Designing a minibinder against a putative bacterial GTP cyclohydrolase 1 type 2

A tyrosine in a His-Pro-Tyr-Glu loop is the landmark of this site on a putative bacterial GTP cyclohydrolase 1 type 2. Beside the loop lies a helical surface rich in alanine. The binder had 78 residues, and its interface came from an N-terminal loop, two helices and the loop after them.

Target sequence, possibly one domain of the protein: MDTQGTAAACMLVFYVPAAQAEAVKAAVFAAGAGRIGAYDCCCWQTTGNGQFRPLEGSRPYLGTQGRVEHVEEVRVEMVCRPECIEAVVAALRRAHPYETPAYAYWPVGGVSE

Starting binder: RAYRRPRRESAYEQFMRAAEVIIEALRANGGDAEFVRRLLEEMAEAFRENGFDPEEVERAHEEANRLLDEAVEELRRQ

Backbone model:
Amino acid sequence: MDTQGTAAACMLVFYVPAAQAEAVKAAVFAAGAGRIGAYDCCCWQTTGNGQFRPLEGSRPYLGTQGRVEHVEEVRVEMVCRPECIEAVVAALRRAHPYETPAYAYWPVGGVSE
Amino acid sequence: RAYRRPRRESAYEQFMRAAEVIIEALRANGGDAEFVRRLLEEMAEAFRENGFDPEEVERAHEEANRLLDEAVEELRRQ
């Protein structure tokens, strides 16, 4: 019941095209992400622009070597309990439209309950 | 990396891959099947609004609902 001092949270962030954002969110929520106290499906998202420049030696799918490419996408963030992270990342990788999804997670403090 | 390389899949396959993850989670953990049904509806709408083939989306949505019904029946027997 009381897990004070051992209950850490992680922040999970991933990037996804708008068309599949709801599907990928649903998959990670089903795996346990986005739960805060008596609430689930908790996340925040925004449409933004990613960018990158393929360097010499790259084999870009999108963009041209030496030029900065811009890609509109949705950035989704949510908290996730550490014990769920493996299952959540597995769900994310499986549901995501890209072969190698862009995502990260890191421990955070200060999560409201 | 093949940065932002999409999988080589039809609209049907993309929808079903995500739907199967969600339904498998329902089988494993239980939960609210009506909520999952609403999520599948929202997924189908998002696919259509983003230019995916509507016939493929409809076929995938119908198949996903069938799989959801099967999962619910399996859980009810337990």

Every structure and outcome described here was computed, and none was measured. Each step made one substitution in the binder and was compared with the parent, meaning the best design up to that point.

Step 1. F52Y added a hydroxyl to binder Phe52, which lay after the second helix against target Ala19 and Gln20. By the model, binding was about as likely as before, and the parent was kept. The tyrosine still rested on Ala19 and now hydrogen bonded to Gln20, a bond that apparently added little.

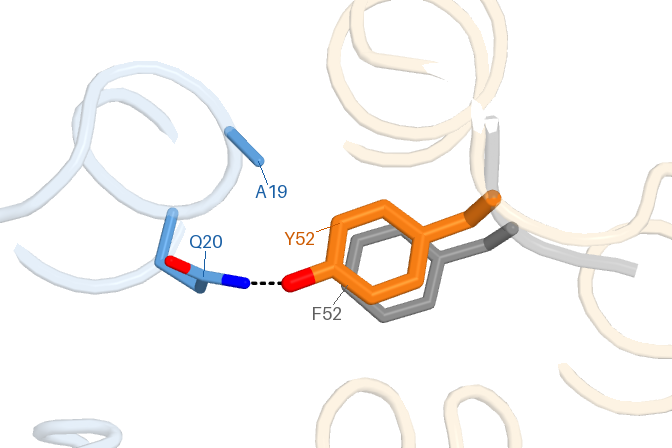
F52Y beside target Ala19 and Gln20, with the old side chain gray, the new one orange and target residues blue. Throughout, dashed lines are the polar contacts of just the one model drawn; the description keeps to bonds found in a majority of the models.

Step 2. Y3D replaced a tyrosine in the N-terminal loop that leaned on the target's own Phe52. The model rated this design more likely to bind, and it became the parent. Asp3 only grazed target Arg59, Tyr61 and Leu62, but binder Arg4 took over the contact with Phe52. Binder Arg17 traded packing on target Arg94 for a hydrogen bond to the Ala95 backbone, and binder Phe35 reached target Asp40. The benefit may have come from this resettling more than from the aspartate's own contacts.

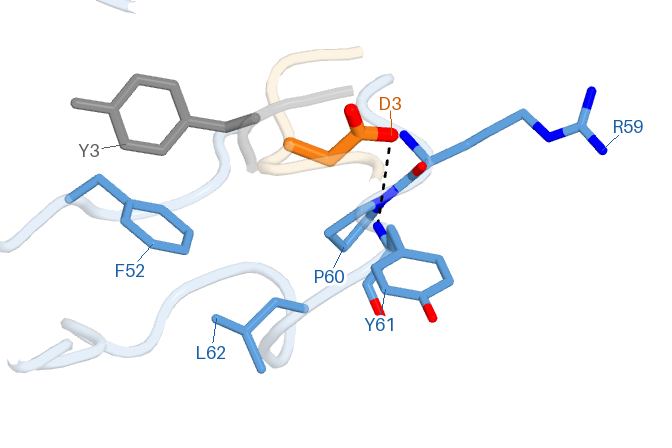
Y3D with target Phe52, Arg59, Tyr61 and Leu62.

Step 3. Q14Y changed a first-helix glutamine that hydrogen bonded to target Gln20. The result was far more likely to bind in the model and was carried forward, together with Asp3. Tyr14 packed against target Gln20 and Ala23 and hydrogen bonded to the backbone of Ala95, which binder Arg17 released. Tyrosine probably suited this spot because its ring could cover the target helix while its hydroxyl reached across to the end of the neighboring one.

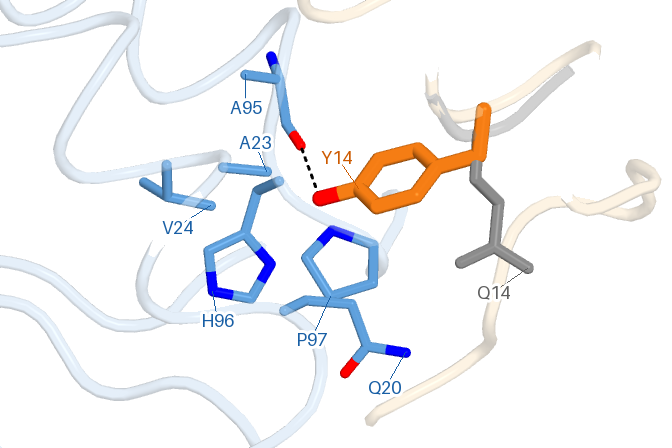
Q14Y among target Gln20, Ala23, Ala95 and Pro97.

Step 4. P6M exchanged the binder loop's proline, which sat against target Tyr61 and Tyr98, for a flexible methionine. The predicted likelihood of binding hardly moved, so the proline stayed. Met6 kept Tyr98 and touched Pro97 in place of Tyr61, seemingly an even trade of nonpolar contacts.

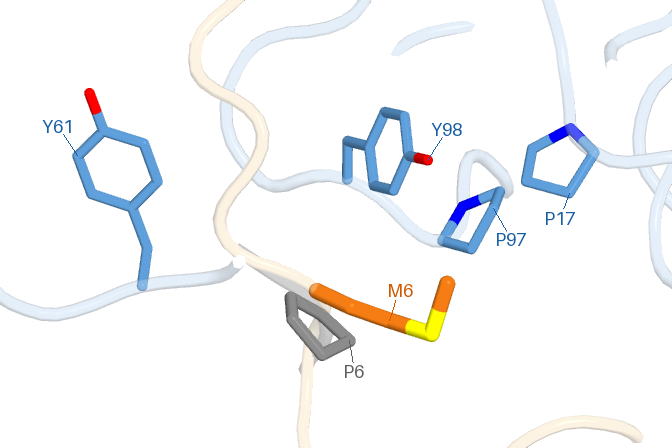
P6M near target Tyr61, Pro97 and Tyr98.

Step 5. A2S altered an alanine near the binder's N-terminus that just brushed target Thr100. The model found the variant neither more nor less likely to bind, and the parent stood. Ser2 hydrogen bonded to the Thr100 backbone, but at a chain end such a bond may do little more than replace one to water.

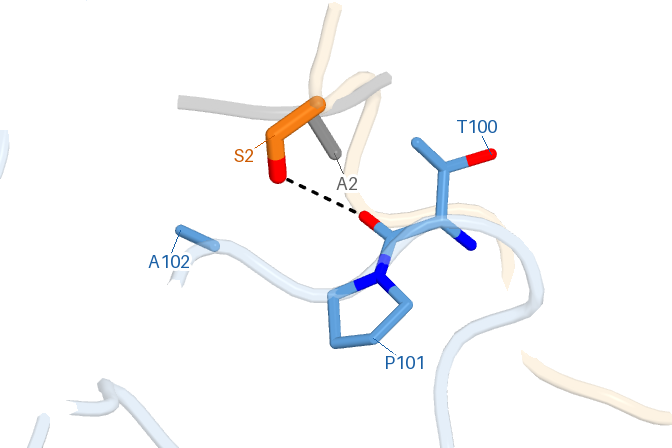
A2S next to target Thr100, Pro101 and Ala102.

Step 6. F35Y put a hydroxyl on the second-helix phenylalanine that contacted target Phe29, Asp40 and Cys41. This made binding less likely, by the model, and the substitution was dropped. Tyr35 held on to Asp40 and Cys41 but lost Phe29. Accommodating the polar group may have pulled the ring away from its aromatic partner.

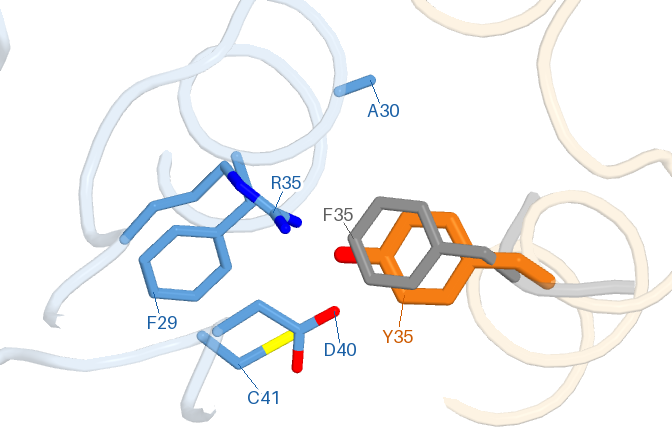
F35Y with target Phe29, Asp40 and Cys41.

Step 7. V21A trimmed a first-helix valine that lay on target Ala91 and Arg94. Binding was predicted to be about equally likely, and the valine was retained. Ala21 touched only Arg94, whose salt bridge passed from binder Glu24 to Glu20. Binder Arg17 also packed on Arg94, and binder Ala25 met target Ala31, so the neighbors may have made up for the smaller side chain.

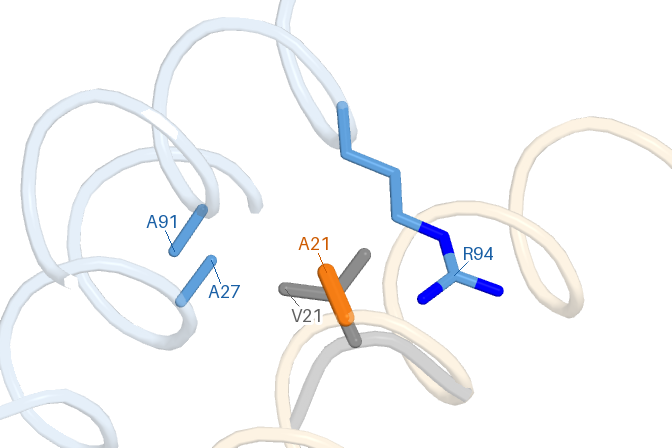
V21A facing target Ala27, Ala91 and Arg94.

Step 8. F52Q swapped the binder ring lying on target Ala19 and Gln20 for a polar amide. The model saw essentially no difference, leaving the parent in place. Gln52 made no lasting contact with the target, although binder Asn50 gained a hydrogen bond to the Ala19 backbone. The ring's packing therefore looked dispensable.

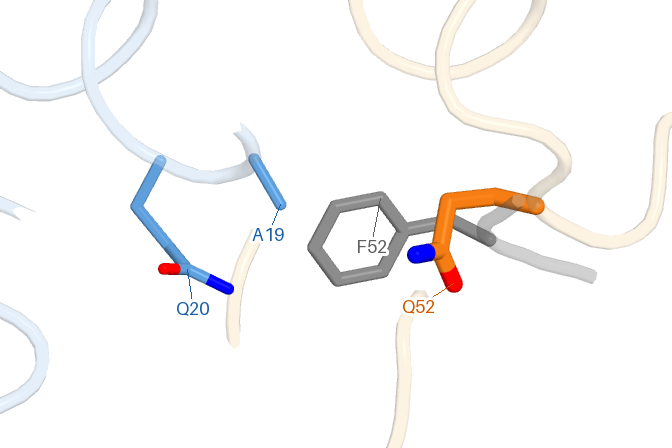
F52Q beside target Ala19 and Gln20.

Step 9. F47Y added a hydroxyl to binder Phe47, a second-helix residue resting on target Ala23. In the model this design was far less likely to bind, and it was discarded. Tyr47 lay against Gln20 instead. Binder Tyr14 lost its packing on Gln20 and Ala23 and its bond to Ala95, and shifted to Pro97. The two tyrosines probably competed for space, undoing the arrangement gained in step 3.

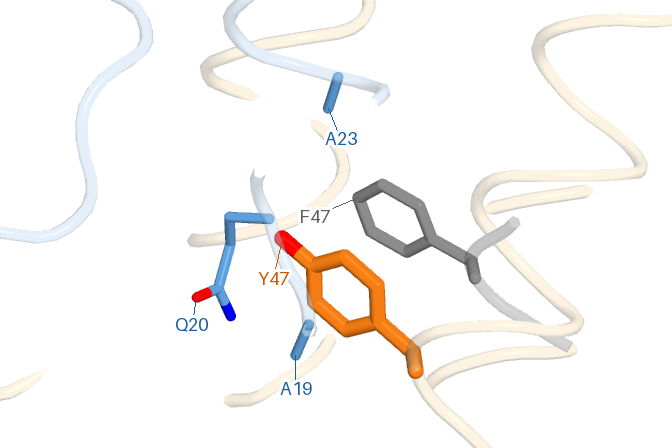
F47Y near target Ala19, Gln20 and Ala23.

Step 10. I22V shortened the first-helix isoleucine that covered target Ala26, Ala27 and Ala30. The modelled chance of binding stayed about level, and Ile22 remained. Valine reached the same alanines, while binder Val21 picked up Ala27 and binder Met43 picked up Ala26. A slightly smaller branched side chain seemed enough for this flat patch.

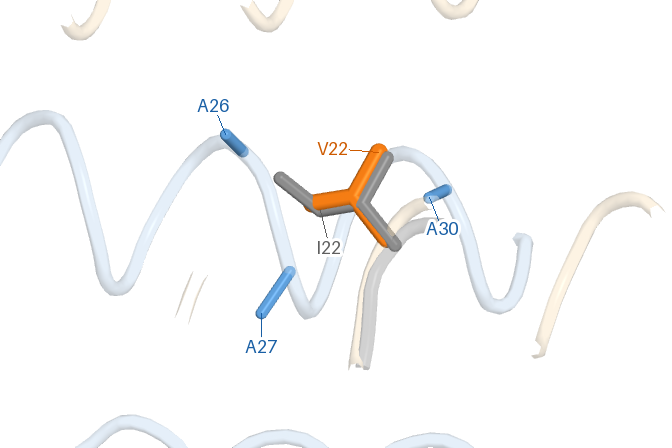
I22V over target Ala26, Ala27 and Ala30.

Step 11. E20H replaced a first-helix glutamate that only skimmed target Arg94. By the model, the variant was about as likely to bind as the parent, which was kept. His20 was just as marginal to Arg94, so the lost negative charge had probably contributed little.

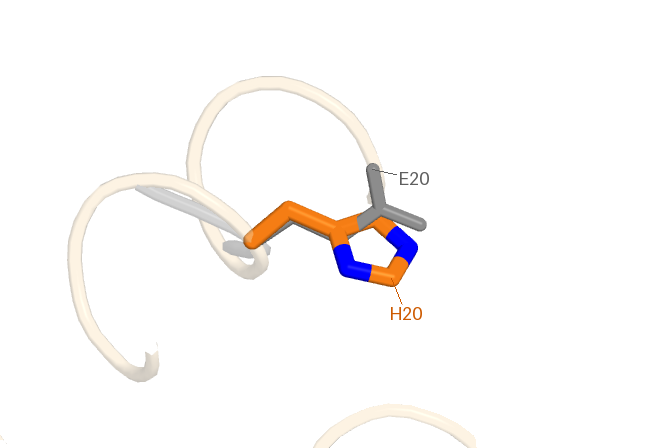
E20H on the binder, with no target residue close enough to be drawn.

Step 12. F35A removed the binder ring that sat against target Phe29, Asp40 and Cys41. The model judged binding less likely, so Phe35 stayed. Ala35 had no stable contact with the target, and nearby binder Leu39 came away from Phe29 and Ala30. Both this variant and the tyrosine of step 6 had lost touch with Phe29, suggesting that a nonpolar ring against that residue helped seat this end of the helix.

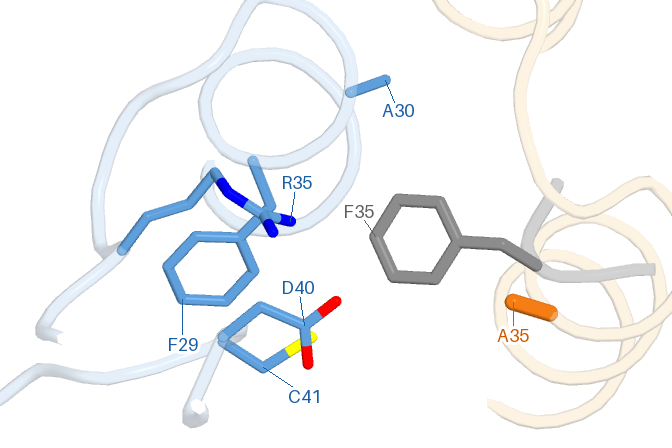
F35A with target Phe29, Ala30, Asp40 and Cys41.

Step 13. A25W put a large indole in place of a first-helix alanine touching target Ala30. The variant came out less likely to bind in the model and was set aside. Trp25 kept Ala30 and added Ala31, so the contacts alone did not explain the decline. The bulk may have been awkward where the helices approached closely.

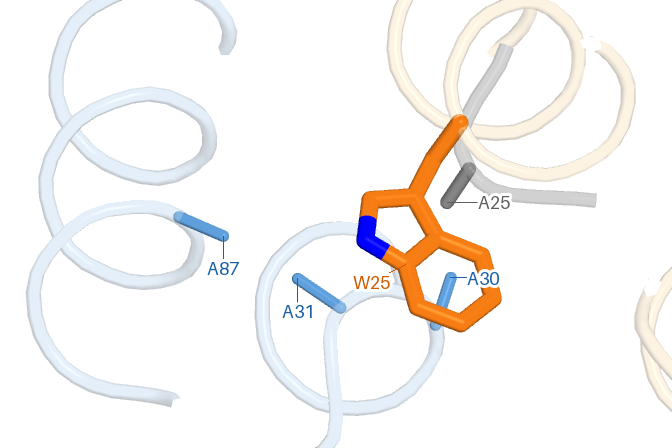
A25W near target Ala30, Ala31 and Ala87.

Step 14. R7K changed a loop arginine that hydrogen bonded to the backbones of target Arg93 and His96, paired backbone to backbone with Pro97 and lay against Glu99. The predicted likelihood of binding was much the same, and the arginine was retained. Lys7 preserved all of these contacts and took over packing on target Tyr98 from binder Pro6, making it a close structural stand-in.

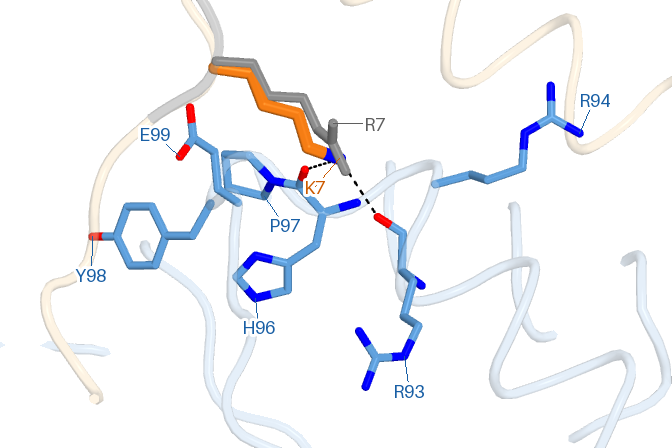
R7K along target Arg93, His96, Pro97, Tyr98 and Glu99.

Step 15. F52W enlarged the binder ring on target Ala19 and Gln20. This left the design no more or less likely to bind, by the model, and the parent was unchanged. Trp52 kept both contacts and hydrogen bonded to the Ala19 backbone, while the distant binder residues Arg5 and Arg7 lost some of their hold on the target. With tyrosine, glutamine and tryptophan all neutral, position 52 appeared to be a tolerant rim position.

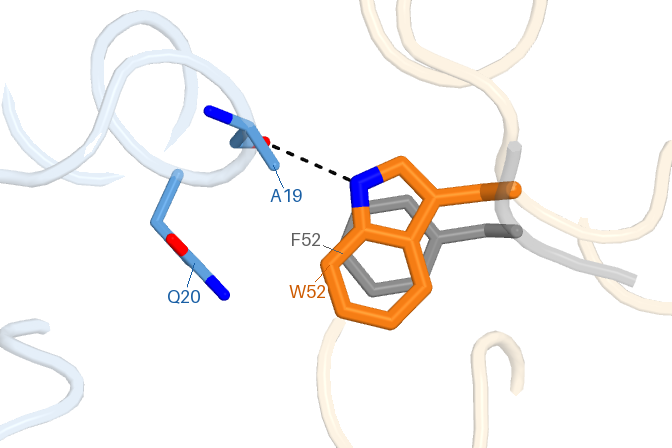
F52W beside target Ala19 and Gln20.

Step 16. R7L put a nonpolar side chain in place of the arginine bonded to the backbones of target Arg93, His96 and Pro97. The model rated it about as likely to bind, and Arg7 stayed. Leu7 scarcely reached Pro97, and binder Arg5 also lost its backbone bonds to target Arg59 and Glu99 and its packing on Tyr61. The contacts did not explain why this cost so little, but the bonds at position 7 evidently were not essential to the prediction.

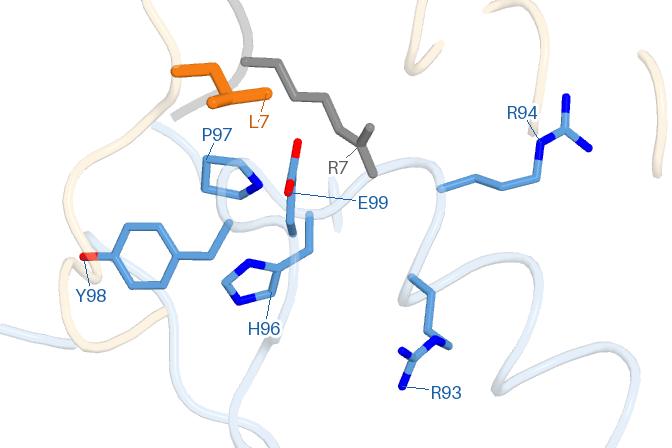
R7L along target Arg93, His96, Pro97 and Glu99.

Step 17. A46S added a hydroxyl to a second-helix alanine touching target Glu22. No real change in the likelihood of binding was predicted, so the parent was kept. Ser46 made the same contact without a new hydrogen bond, and either small residue seemed to fit.

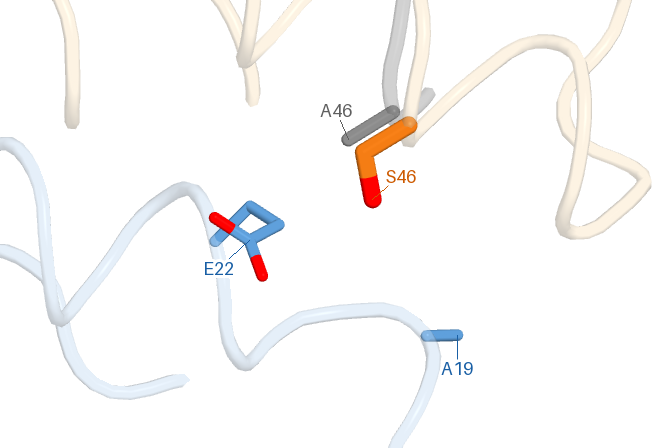
A46S next to target Ala19 and Glu22.

Step 18. R17L replaced a first-helix arginine that, in the parent, hydrogen bonded to the backbones of target Arg94 and His96. Binding became less likely according to the model, and the leucine was not adopted. Leu17 made only a glancing contact with Arg94, and binder Arg5 let go of target Arg59 and Glu99. Carbonyls at the end of a helix welcome a positively charged hydrogen bond donor, and leucine's inability to supply one was the likely cause.

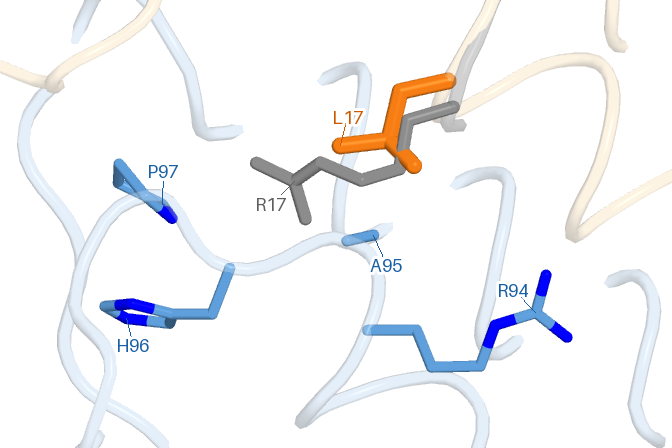
R17L by target Arg94, Ala95, His96 and Pro97.

Step 19. I22F placed an aromatic ring where the binder's isoleucine lay across target Ala26, Ala27 and Ala30. The model made this design far less likely to bind, and the isoleucine was kept. Phe22 touched the same alanines, but binder Leu39 lost target Phe29 and binder Pro6 lost target Tyr98. Since valine had been tolerated, excess size was the probable problem: the flat surface may have offered no room for a ring without shifting the binder.

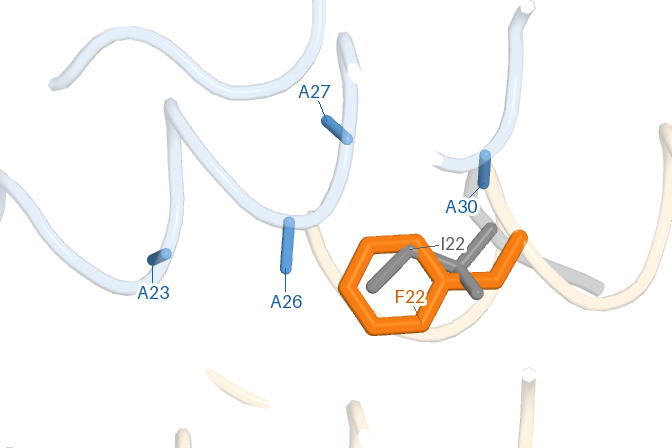
I22F over target Ala23, Ala26, Ala27 and Ala30.

The best design overall was Y3D+Q14Y, reached at step 3. By the model it was far more likely to bind than the starting design, and its interface was predicted with confidence.

Final binder: RADRRPRRESAYEYFMRAAEVIIEALRANGGDAEFVRRLLEEMAEAFRENGFDPEEVERAHEEANRLLDEAVEELRRQ

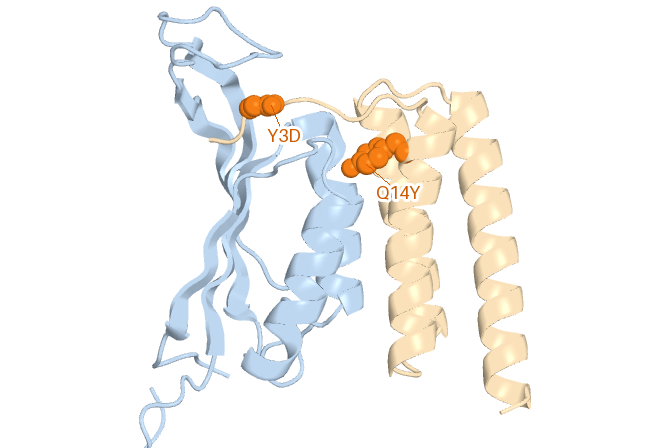
The final complex, with the target pale blue, the binder pale orange and the side chains that differ from the start as orange spheres.

What the predictions favored for this target was closely fitted nonpolar packing on its alanine-rich helix, backed by hydrogen bonds to the backbone around target Arg94 to His96. On the binder, that meant tyrosine at 14 to span target Gln20, Ala23 and Ala95, phenylalanine at 47 beside it, and arginine at 17 to reach the backbone carbonyls. It also meant isoleucine or valine at 22, a small residue at 25, and phenylalanine at 35 against target Phe29. In the N-terminal loop, aspartate was preferred to tyrosine at 3, with binder Arg4 lying on target Phe52 and Tyr98 and forming a salt bridge to Glu73.

The predictions disfavored bulky rings at binder positions 22 and 25, hydroxyls on the rings at 35 and 47, and stripping away the ring at 35 or the arginine at 17. Positions 2, 6, 7, 20, 21, 46 and 52 tolerated the substitutions tried, and extra hydrogen bonds at the rim brought no predicted gain.